# Fitting a nanobody to an acidic helical site on a recombinase

The chemical problem at this site is that glutamates sit right beside nonpolar side chains on a largely helical surface. A binder has to cover the greasy parts without stripping water from charges it cannot compensate. The target is a resolvase/invertase-type recombinase catalytic domain-containing protein from Actinomycetes, and the binder is a nanobody.

Target sequence: MMSGMTEGDQVAVLGVRVRLGAGATADDVRALKTWLERDEPLEELISGRNLRIEERTRADGPRGRLGPDLELVLQLLGDVATVVALTEYTTRAVKTWKNNRRRLQGDEPDTEIRQLGPDGE

Starting nanobody: EVQLVESGGGLVQPGGSLRLSCAASGFTVSFYTMGWFRQAPGQEREFVAAISFYDDTTDYSDSAEGRFTISRDNAKNTVYLQMNSLKPEDTGVYFCARESVRFSSRSWDVWGQGTQVTVSS

Backbone model:
């Protein structure tokens, strides 16, 4: 339906970006996405149409990149939350995912969480 | 069904202690900031205490500071308010509440029915 949008034409994203570090795979990114979509507070925001979580190819190029070329963007929709609050919810949800991975596999990927939008990157 | 049920209120002499309990169902208390409020007859409901979902830091009204302690037991999905050195002005109905995940203004979206606390000689 809305097919005219390209990577370069979108409105600035207000939200949070999550990247995985060295040793992680695209499948790990997808697993994390599913985990975040089932987190109670984040799921409430998604079902209320206040948050969207999407996979995105990283824009930082191959130079010096650690980890997979796929990242997650948690995009706030509307004005119902601050980026700071979303960052806190996301950080806690990522932490629980990492603890689960550590218990299952004895190892956990490094993660990077960064704010997006006018008040961040 | 999301629900909060308070208990532990009663009649107590000045200087006494009570512990209020708030049992949650339909959601996980550790994922949300939880709080206690109170209301005396003819007065507005007032903030008493809160415990943050992010790092378990606590916040208290001036009248509660030093006398009351909010805590939670995640295994029992229950929030507590330990009230010590009770005074007649602590008399009122005490309500447990869950902070909304929507943060455009601080709001509380799930409330219990309240438990009566009466401090009298």
């Amino acid at each position: 339906m809305m097919s005219g949008m390209t990577e370069g034409d979108q409105v600035a994203v207000l939200g949070v970006r999550v990247r995985l570090g060295a040793g992680a795979t695209a499948d790990d990114v997808r697993a994390l996405k599913t985990w975040l979509e089932r987190d109670e507070p984040l799921e409430e925001l998604i079902s209320g149409r206040n948050l969207r979580i999407e996979e995105r190819t990283r824009a930082d190029g191959p130079r010096g990149r650690l980890g997979p070329d796929l990242e997650l963007v948690l995009q706030l929709l509307g004005d119902v939350a601050t980026v700071v609050a979303l960052t806190e919810y996301t950080t806690r949800a990522v932490k629980t995912w990492k603890n689960n991975r550590r218990r299952l596999q004895g190892d956990e990927p490094d993660t990077e969480i960064r704010q997006l939008g006018p008040d961040g990157e | 069904e999301v629900q909060l049920v308070e208990s532990g209120g009663g009649l107590v002499q000045p200087g006494g202690s009570l512990r209020l309990s708030c049992a949650a169902s339909g959601f996980t208390v550790s994922f949300y900031t939880m709080g206690w409020f109170r209301q005396a007859p003819g007065q507005e409901r007032e903030f008493v205490a809160a415990i943050s979902f992010y790092d378990d830091t606590t916040d208290y009204s001036d009248s509660a500071e030093g006398r009351f302690t909010i805590s939670r037991d995640n295994a029992k999905n229950t929030v507590y308010l330990q009230m010590n050195s009770l005074k007649p002005e602590d008399t009122g109905v005490y309500f447990c509440a869950r902070e909304s995940v929507r943060f455009s203004s601080r709001s509380w979206d799930v409330w219990g029915q309240g438990t009566q606390v009466t401090v009298s000689s």

All structures and outcomes here are computed predictions, with no experimental check. Numbering is sequential along each chain, not by an antibody scheme, and residues are the nanobody's unless marked as the target's. Each round is compared with the parent sequence, meaning the best design so far.

## The aromatic residues of the three loops

Round 1 combines Y32K and F103V. Y32 in CDR1 rests against target E40 and P41, while F103 in CDR3 touches target A85 and shares a backbone hydrogen bond with target V80. The pair is predicted to bind worse and is dropped. No reliable pose emerges, so lost ring packing is only a plausible cause.

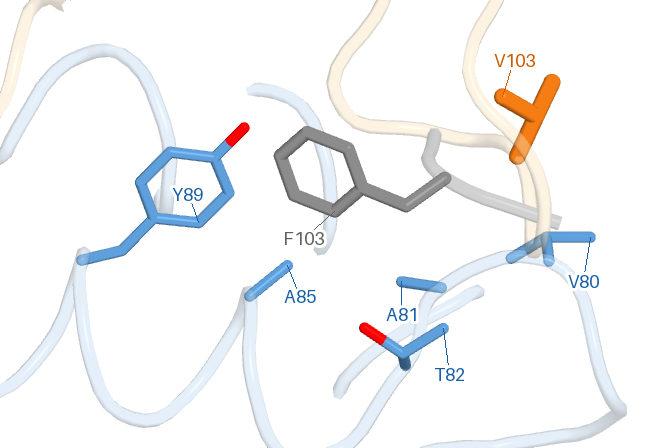
F103V near target V80, A85 and Y89, with the old side chain gray, the new one orange and target residues blue. Here and below, any dashes link polar atoms that lie close in one sampled model; some don't hold up in repeat predictions, and the text doesn't count them.

Round 2 adds two hydroxyls through F53Y and F103Y. F53 in CDR2 lies against target E88, Y89 and R92, and F103 against target A85. This variant underperforms in silico. Its placement is uncertain, though burying either hydroxyl without a partner could be costly.

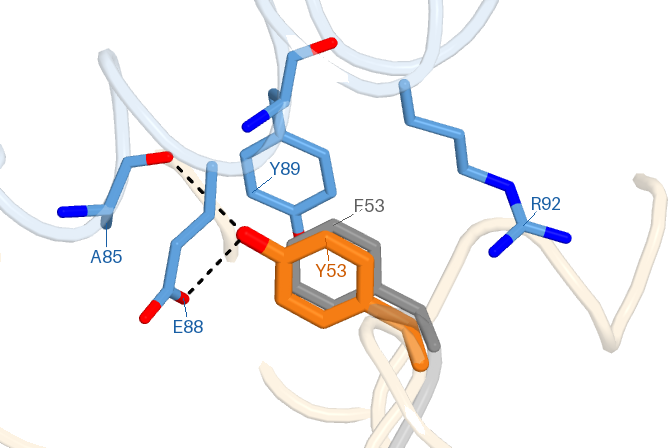
F53Y beside target E88, Y89 and R92.

Round 3 tries F27H, at a CDR1 position that only grazes target E40. It is predicted to bind far better and becomes the parent sequence. Histidine also just grazes that glutamate, while Y32 stops packing against it and is modelled hydrogen bonding to it. A smaller, polar ring may suit the acidic surroundings, but the contacts do not explain so large a gain.

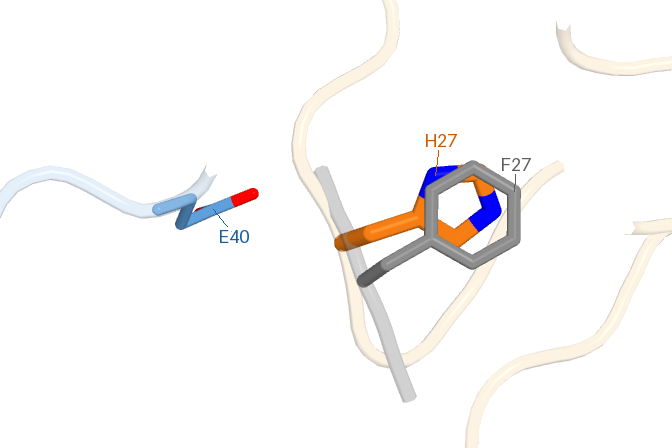
F27H next to target E40.

In round 4, F53R puts a charge in place of the ring lying across target E88, Y89 and R92. The substitution is predicted to destabilize the complex severely. There is no dependable pose to inspect; lost packing and repulsion from target R92 may outweigh any attraction to target E88.

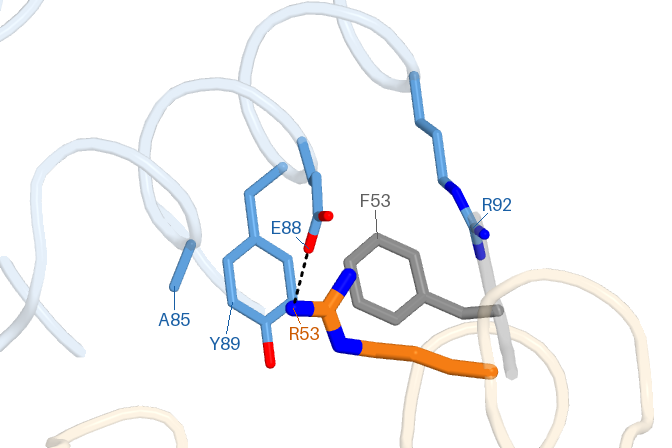
F53R with target E88, Y89 and R92.

Round 5 pairs Y54H with F103V. Y54 in CDR2 contacts target E88 and T91, and F103 contacts target A85. Predicted binding is much worse. H54 keeps target E88 but loses T91, and V103 makes a backbone hydrogen bond to target V80 without packing on A85. Both replacements are smaller, so either could leave too much surface uncovered.

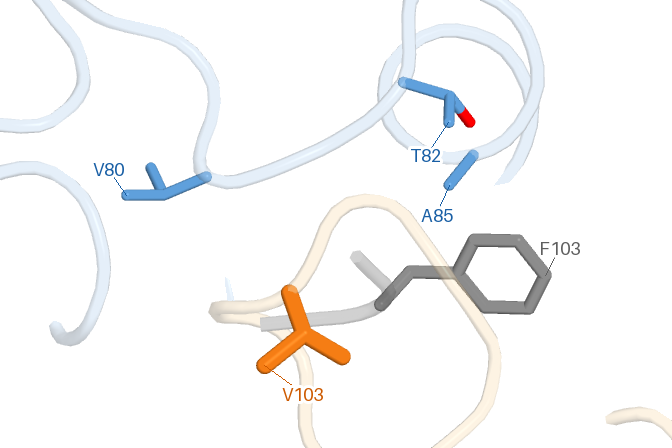
F103V near target V80, T82 and A85.

## CDR1 and the patch around target E40

Round 6 makes Y32R, replacing a tyrosine that hydrogen bonds to target E40 and leans on target P41. The variant underperforms badly in silico and has no well-defined pose. Opposite charge is apparently no substitute for a ring that covers proline while presenting a hydroxyl.

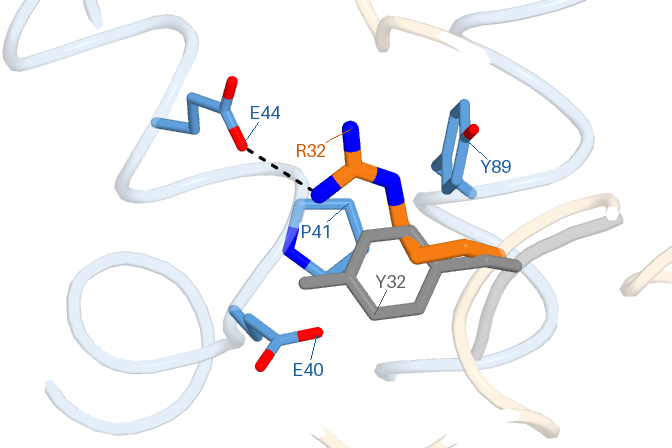
Y32R among target E40, P41 and E44.

Round 7 tests F31I, where the phenyl ring spans target E40, P41 and R92. It is predicted to bind far worse. The model cannot place it with confidence, but a short, branched side chain probably struggles to bridge those two stretches of the target.

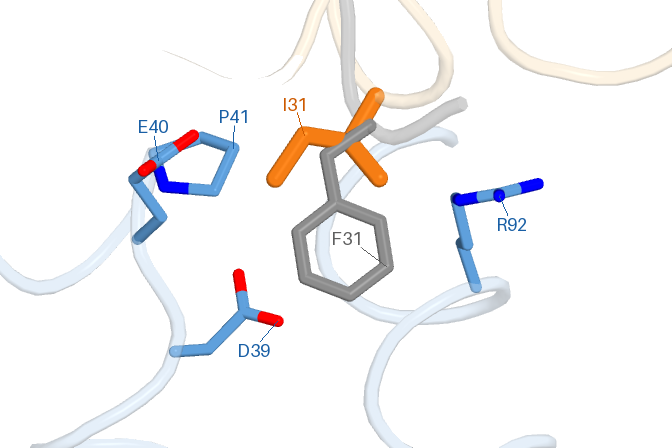
F31I facing target E40, P41 and R92.

Round 8 removes a methyl group with T28S. T28 hydrogen bonds to target E40 through both backbone and side chain. The change is predicted to destabilize the complex greatly, and no trustworthy pose results. Since serine keeps the hydroxyl, threonine's branching may be what holds that group or the loop in position.

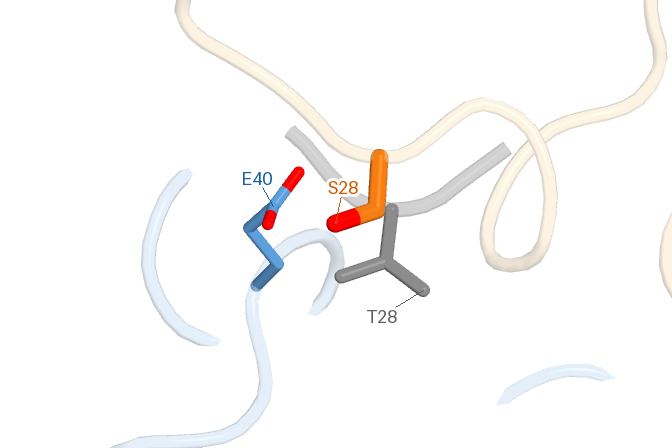
T28S beside target E40.

Round 9 applies H27Y to the histidine that brushes target E40. Tyrosine underperforms in silico, so H27 stays. The direct contact remains marginal, but Y32 trades its hydrogen bond to target E40 for packing, and S104 loses its backbone bond to target V80. Y32 also packs on that glutamate when residue 27 is phenylalanine, suggesting that the larger rings act indirectly through the loop.

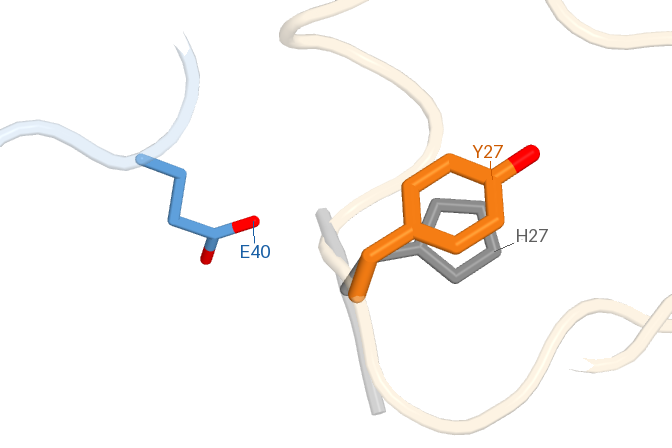
H27Y alongside target E40.

## CDR1 and the CDR3 contacts near target V80

Round 10 brings together F31Y and R102Q. F31 covers target E40, P41 and R92, whereas R102 only skims target G48, N50 and V80. The pair is predicted to bind better, and both substitutions enter the parent sequence. Y31 keeps the same partners, Q102 settles against target V80, and F103 gains target Y89, although S104 loses its backbone bond to target V80. A shorter, neutral residue may fit better at 102, but neither substitution is tested alone.

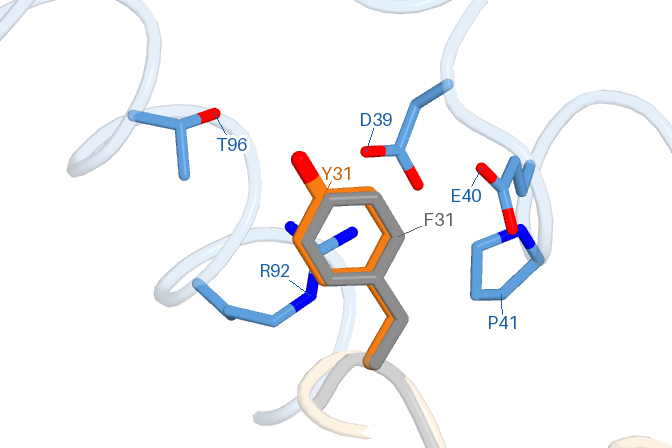
F31Y with target D39, E40, P41 and R92.

Round 11 introduces S104P at a serine now in only faint contact with target V80. Proline is predicted to stabilize the complex and is carried forward. It packs against target A81, and Q102 gains a hydrogen bond to the backbone of target E44, while F103 gives up target A85 and Y89. Proline restricts the backbone, which may hold CDR3 in a favorable shape.

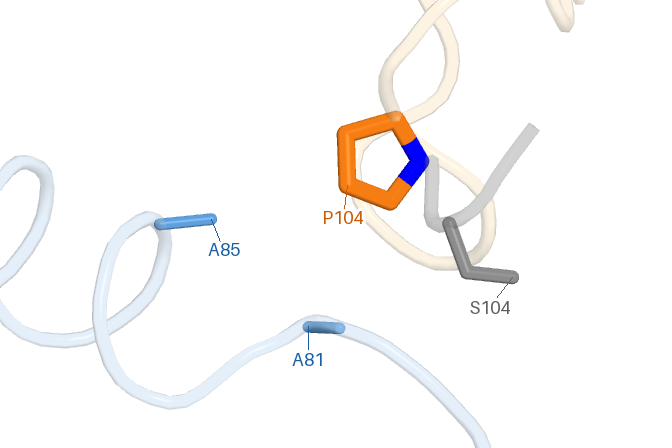
S104P near target A81 and A85, with the old binder laid onto the new pose.

Round 12 tests Y32K alone, removing the ring on target P41 and the hydroxyl bonded to target E40. Predicted binding is far worse, with no convincing pose. As with arginine, a flexible cation seems unable to replace tyrosine's shape.

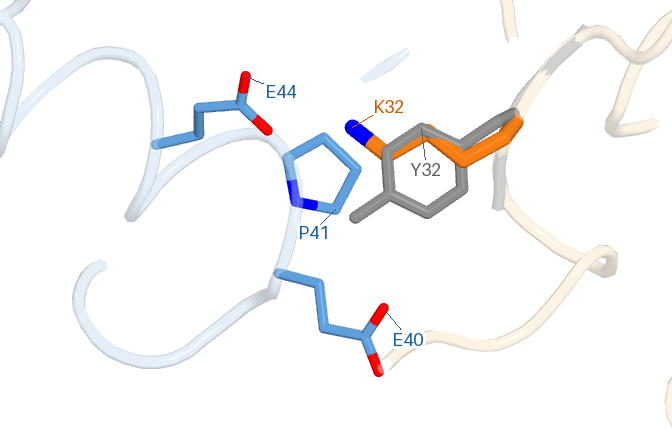
Y32K near target E40, P41 and E44, with the variant laid onto the earlier design's pose.

Round 13 couples V29F with Y31K. V29 has no consistent target contact, and Y31 sits against target E40, P41 and R92. The combination underperforms heavily in silico and cannot be placed reliably. Losing the ring at 31 would echo round 7, though extra bulk at 29 could also distort CDR1.

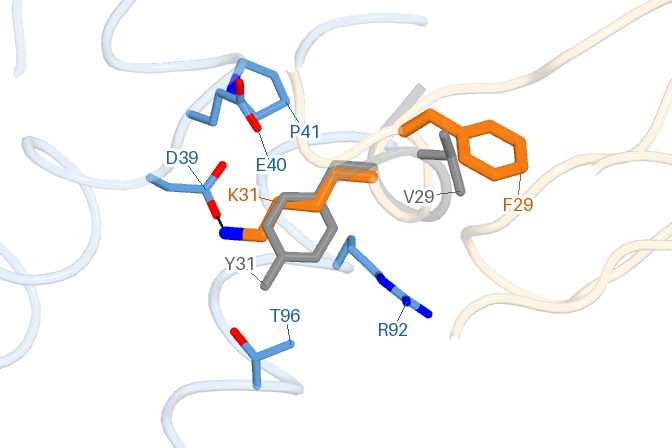
Y31K and V29F, shown with target E40, P41 and R92.

## CDR2 and V101 against the target helices

Round 14 makes F53I, at the ring contacting target E88, Y89 and R92. It is predicted to bind much worse. Isoleucine retains target E88 and Y89 but loses R92, suggesting that reach matters as well as hydrophobicity.

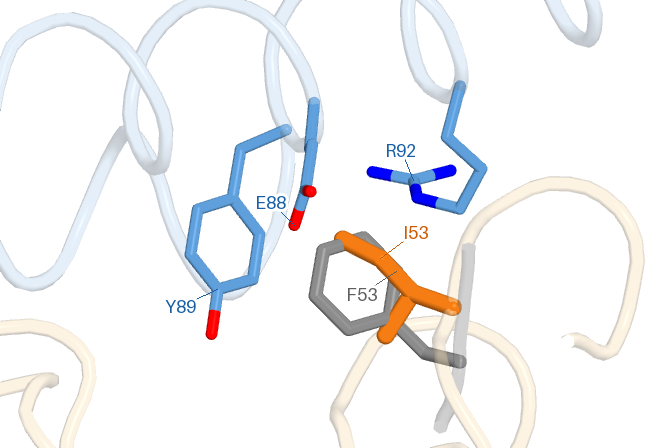
F53I against target E88, Y89 and R92.

Round 15 combines F53M, at that same ring, with Y54N, whose tyrosine touches target E88 and T91. The variant underperforms in silico and is set aside. M53 keeps all of phenylalanine's partners, and N54 bonds to the backbone of target E88 and touches target R92. Contact with target T91 disappears, as does the Q102 bond to target E44. Methionine's length may explain why the setback is smaller than with isoleucine, but the second substitution clouds that comparison.

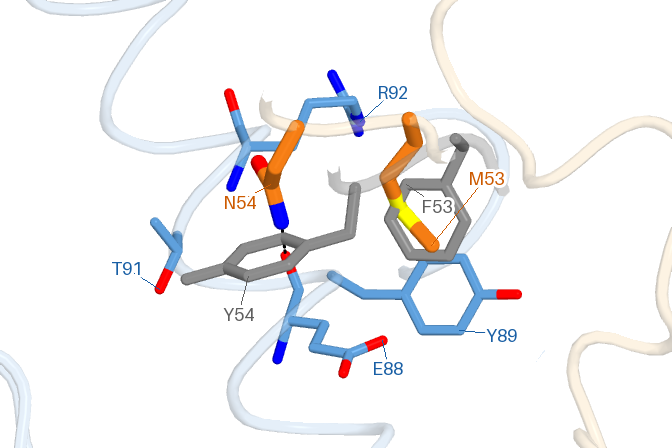
F53M and Y54N along target E88, Y89, T91 and R92.

Round 16 joins Y54V to V101L. Y54 covers target E88 and T91, while V101 in CDR3 nestles among target P41, E44, L45 and Y89. Together they are predicted to destabilize the complex sharply. V54 loses target T91, L101 keeps valine's partners, and Q102 again loses its bond to target E44. Reduced coverage at 54 or crowding at 101 could be responsible.

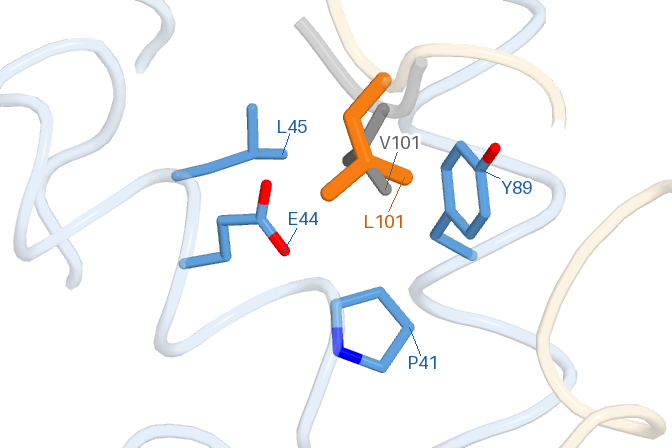
V101L among target P41, E44, L45 and Y89.

Round 17 pairs H27D, at the fringe of target E40, with V101L in the cluster of target P41, E44, L45 and Y89. This variant is predicted to bind far worse, and its pose is unresolved. Aspartate may repel the nearby glutamate and leucine may be too bulky, but their effects cannot be separated.

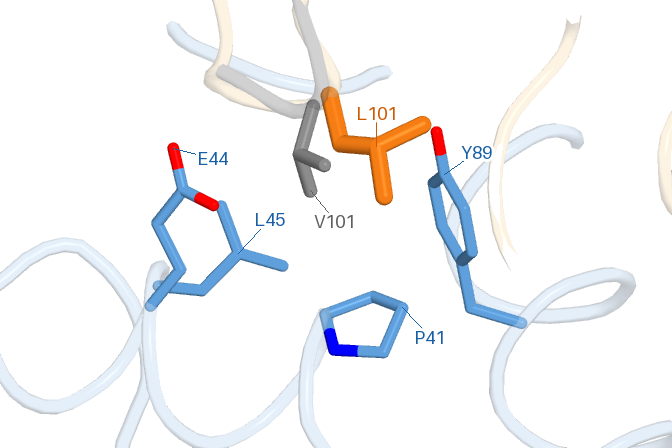
V101L near target P41, E44, L45 and Y89, with the variant laid onto the earlier design's pose.

## What this target wants from a binder

The best design comes from round 11 and carries F27H, F31Y, R102Q and S104P. It far outperforms the starting nanobody in silico, and its interface is confidently predicted.

Final nanobody: EVQLVESGGGLVQPGGSLRLSCAASGHTVSYYTMGWFRQAPGQEREFVAAISFYDDTTDYSDSAEGRFTISRDNAKNTVYLQMNSLKPEDTGVYFCARESVQFPSRSWDVWGQGTQVTVSS

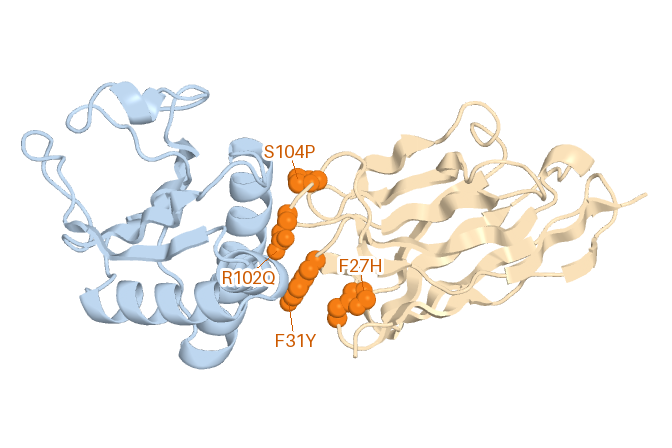
The whole final complex, with the target pale blue, the binder pale orange and side chains that differ from the start as orange spheres.

Around target E40 and P41, the predictions favor neutral hydrogen bond donors and rings: threonine at 28, an aromatic residue at 31 and tyrosine at 32. Histidine is preferred at 27 despite its minimal contact. Along the target helix from E88 to R92, they favor phenylalanine at 53 and tyrosine at 54, although 54 is only ever changed alongside another position.

In CDR3, the favored arrangement has a compact V101 between target L45 and Y89, a neutral Q102 bonding to the backbones of target E44 and A81, and F103 and P104 covering target V80 and A81. R98 forms a salt bridge with target E44, and D109 sits close to that same acid; neither is varied.

The predictions argue against swapping interface rings for lysine or arginine just because the site is acidic, and against trimming positions 28, 31 or 53. Leucine at 101 and aspartate at 27 also look unfavorable, on the weaker evidence of paired substitutions.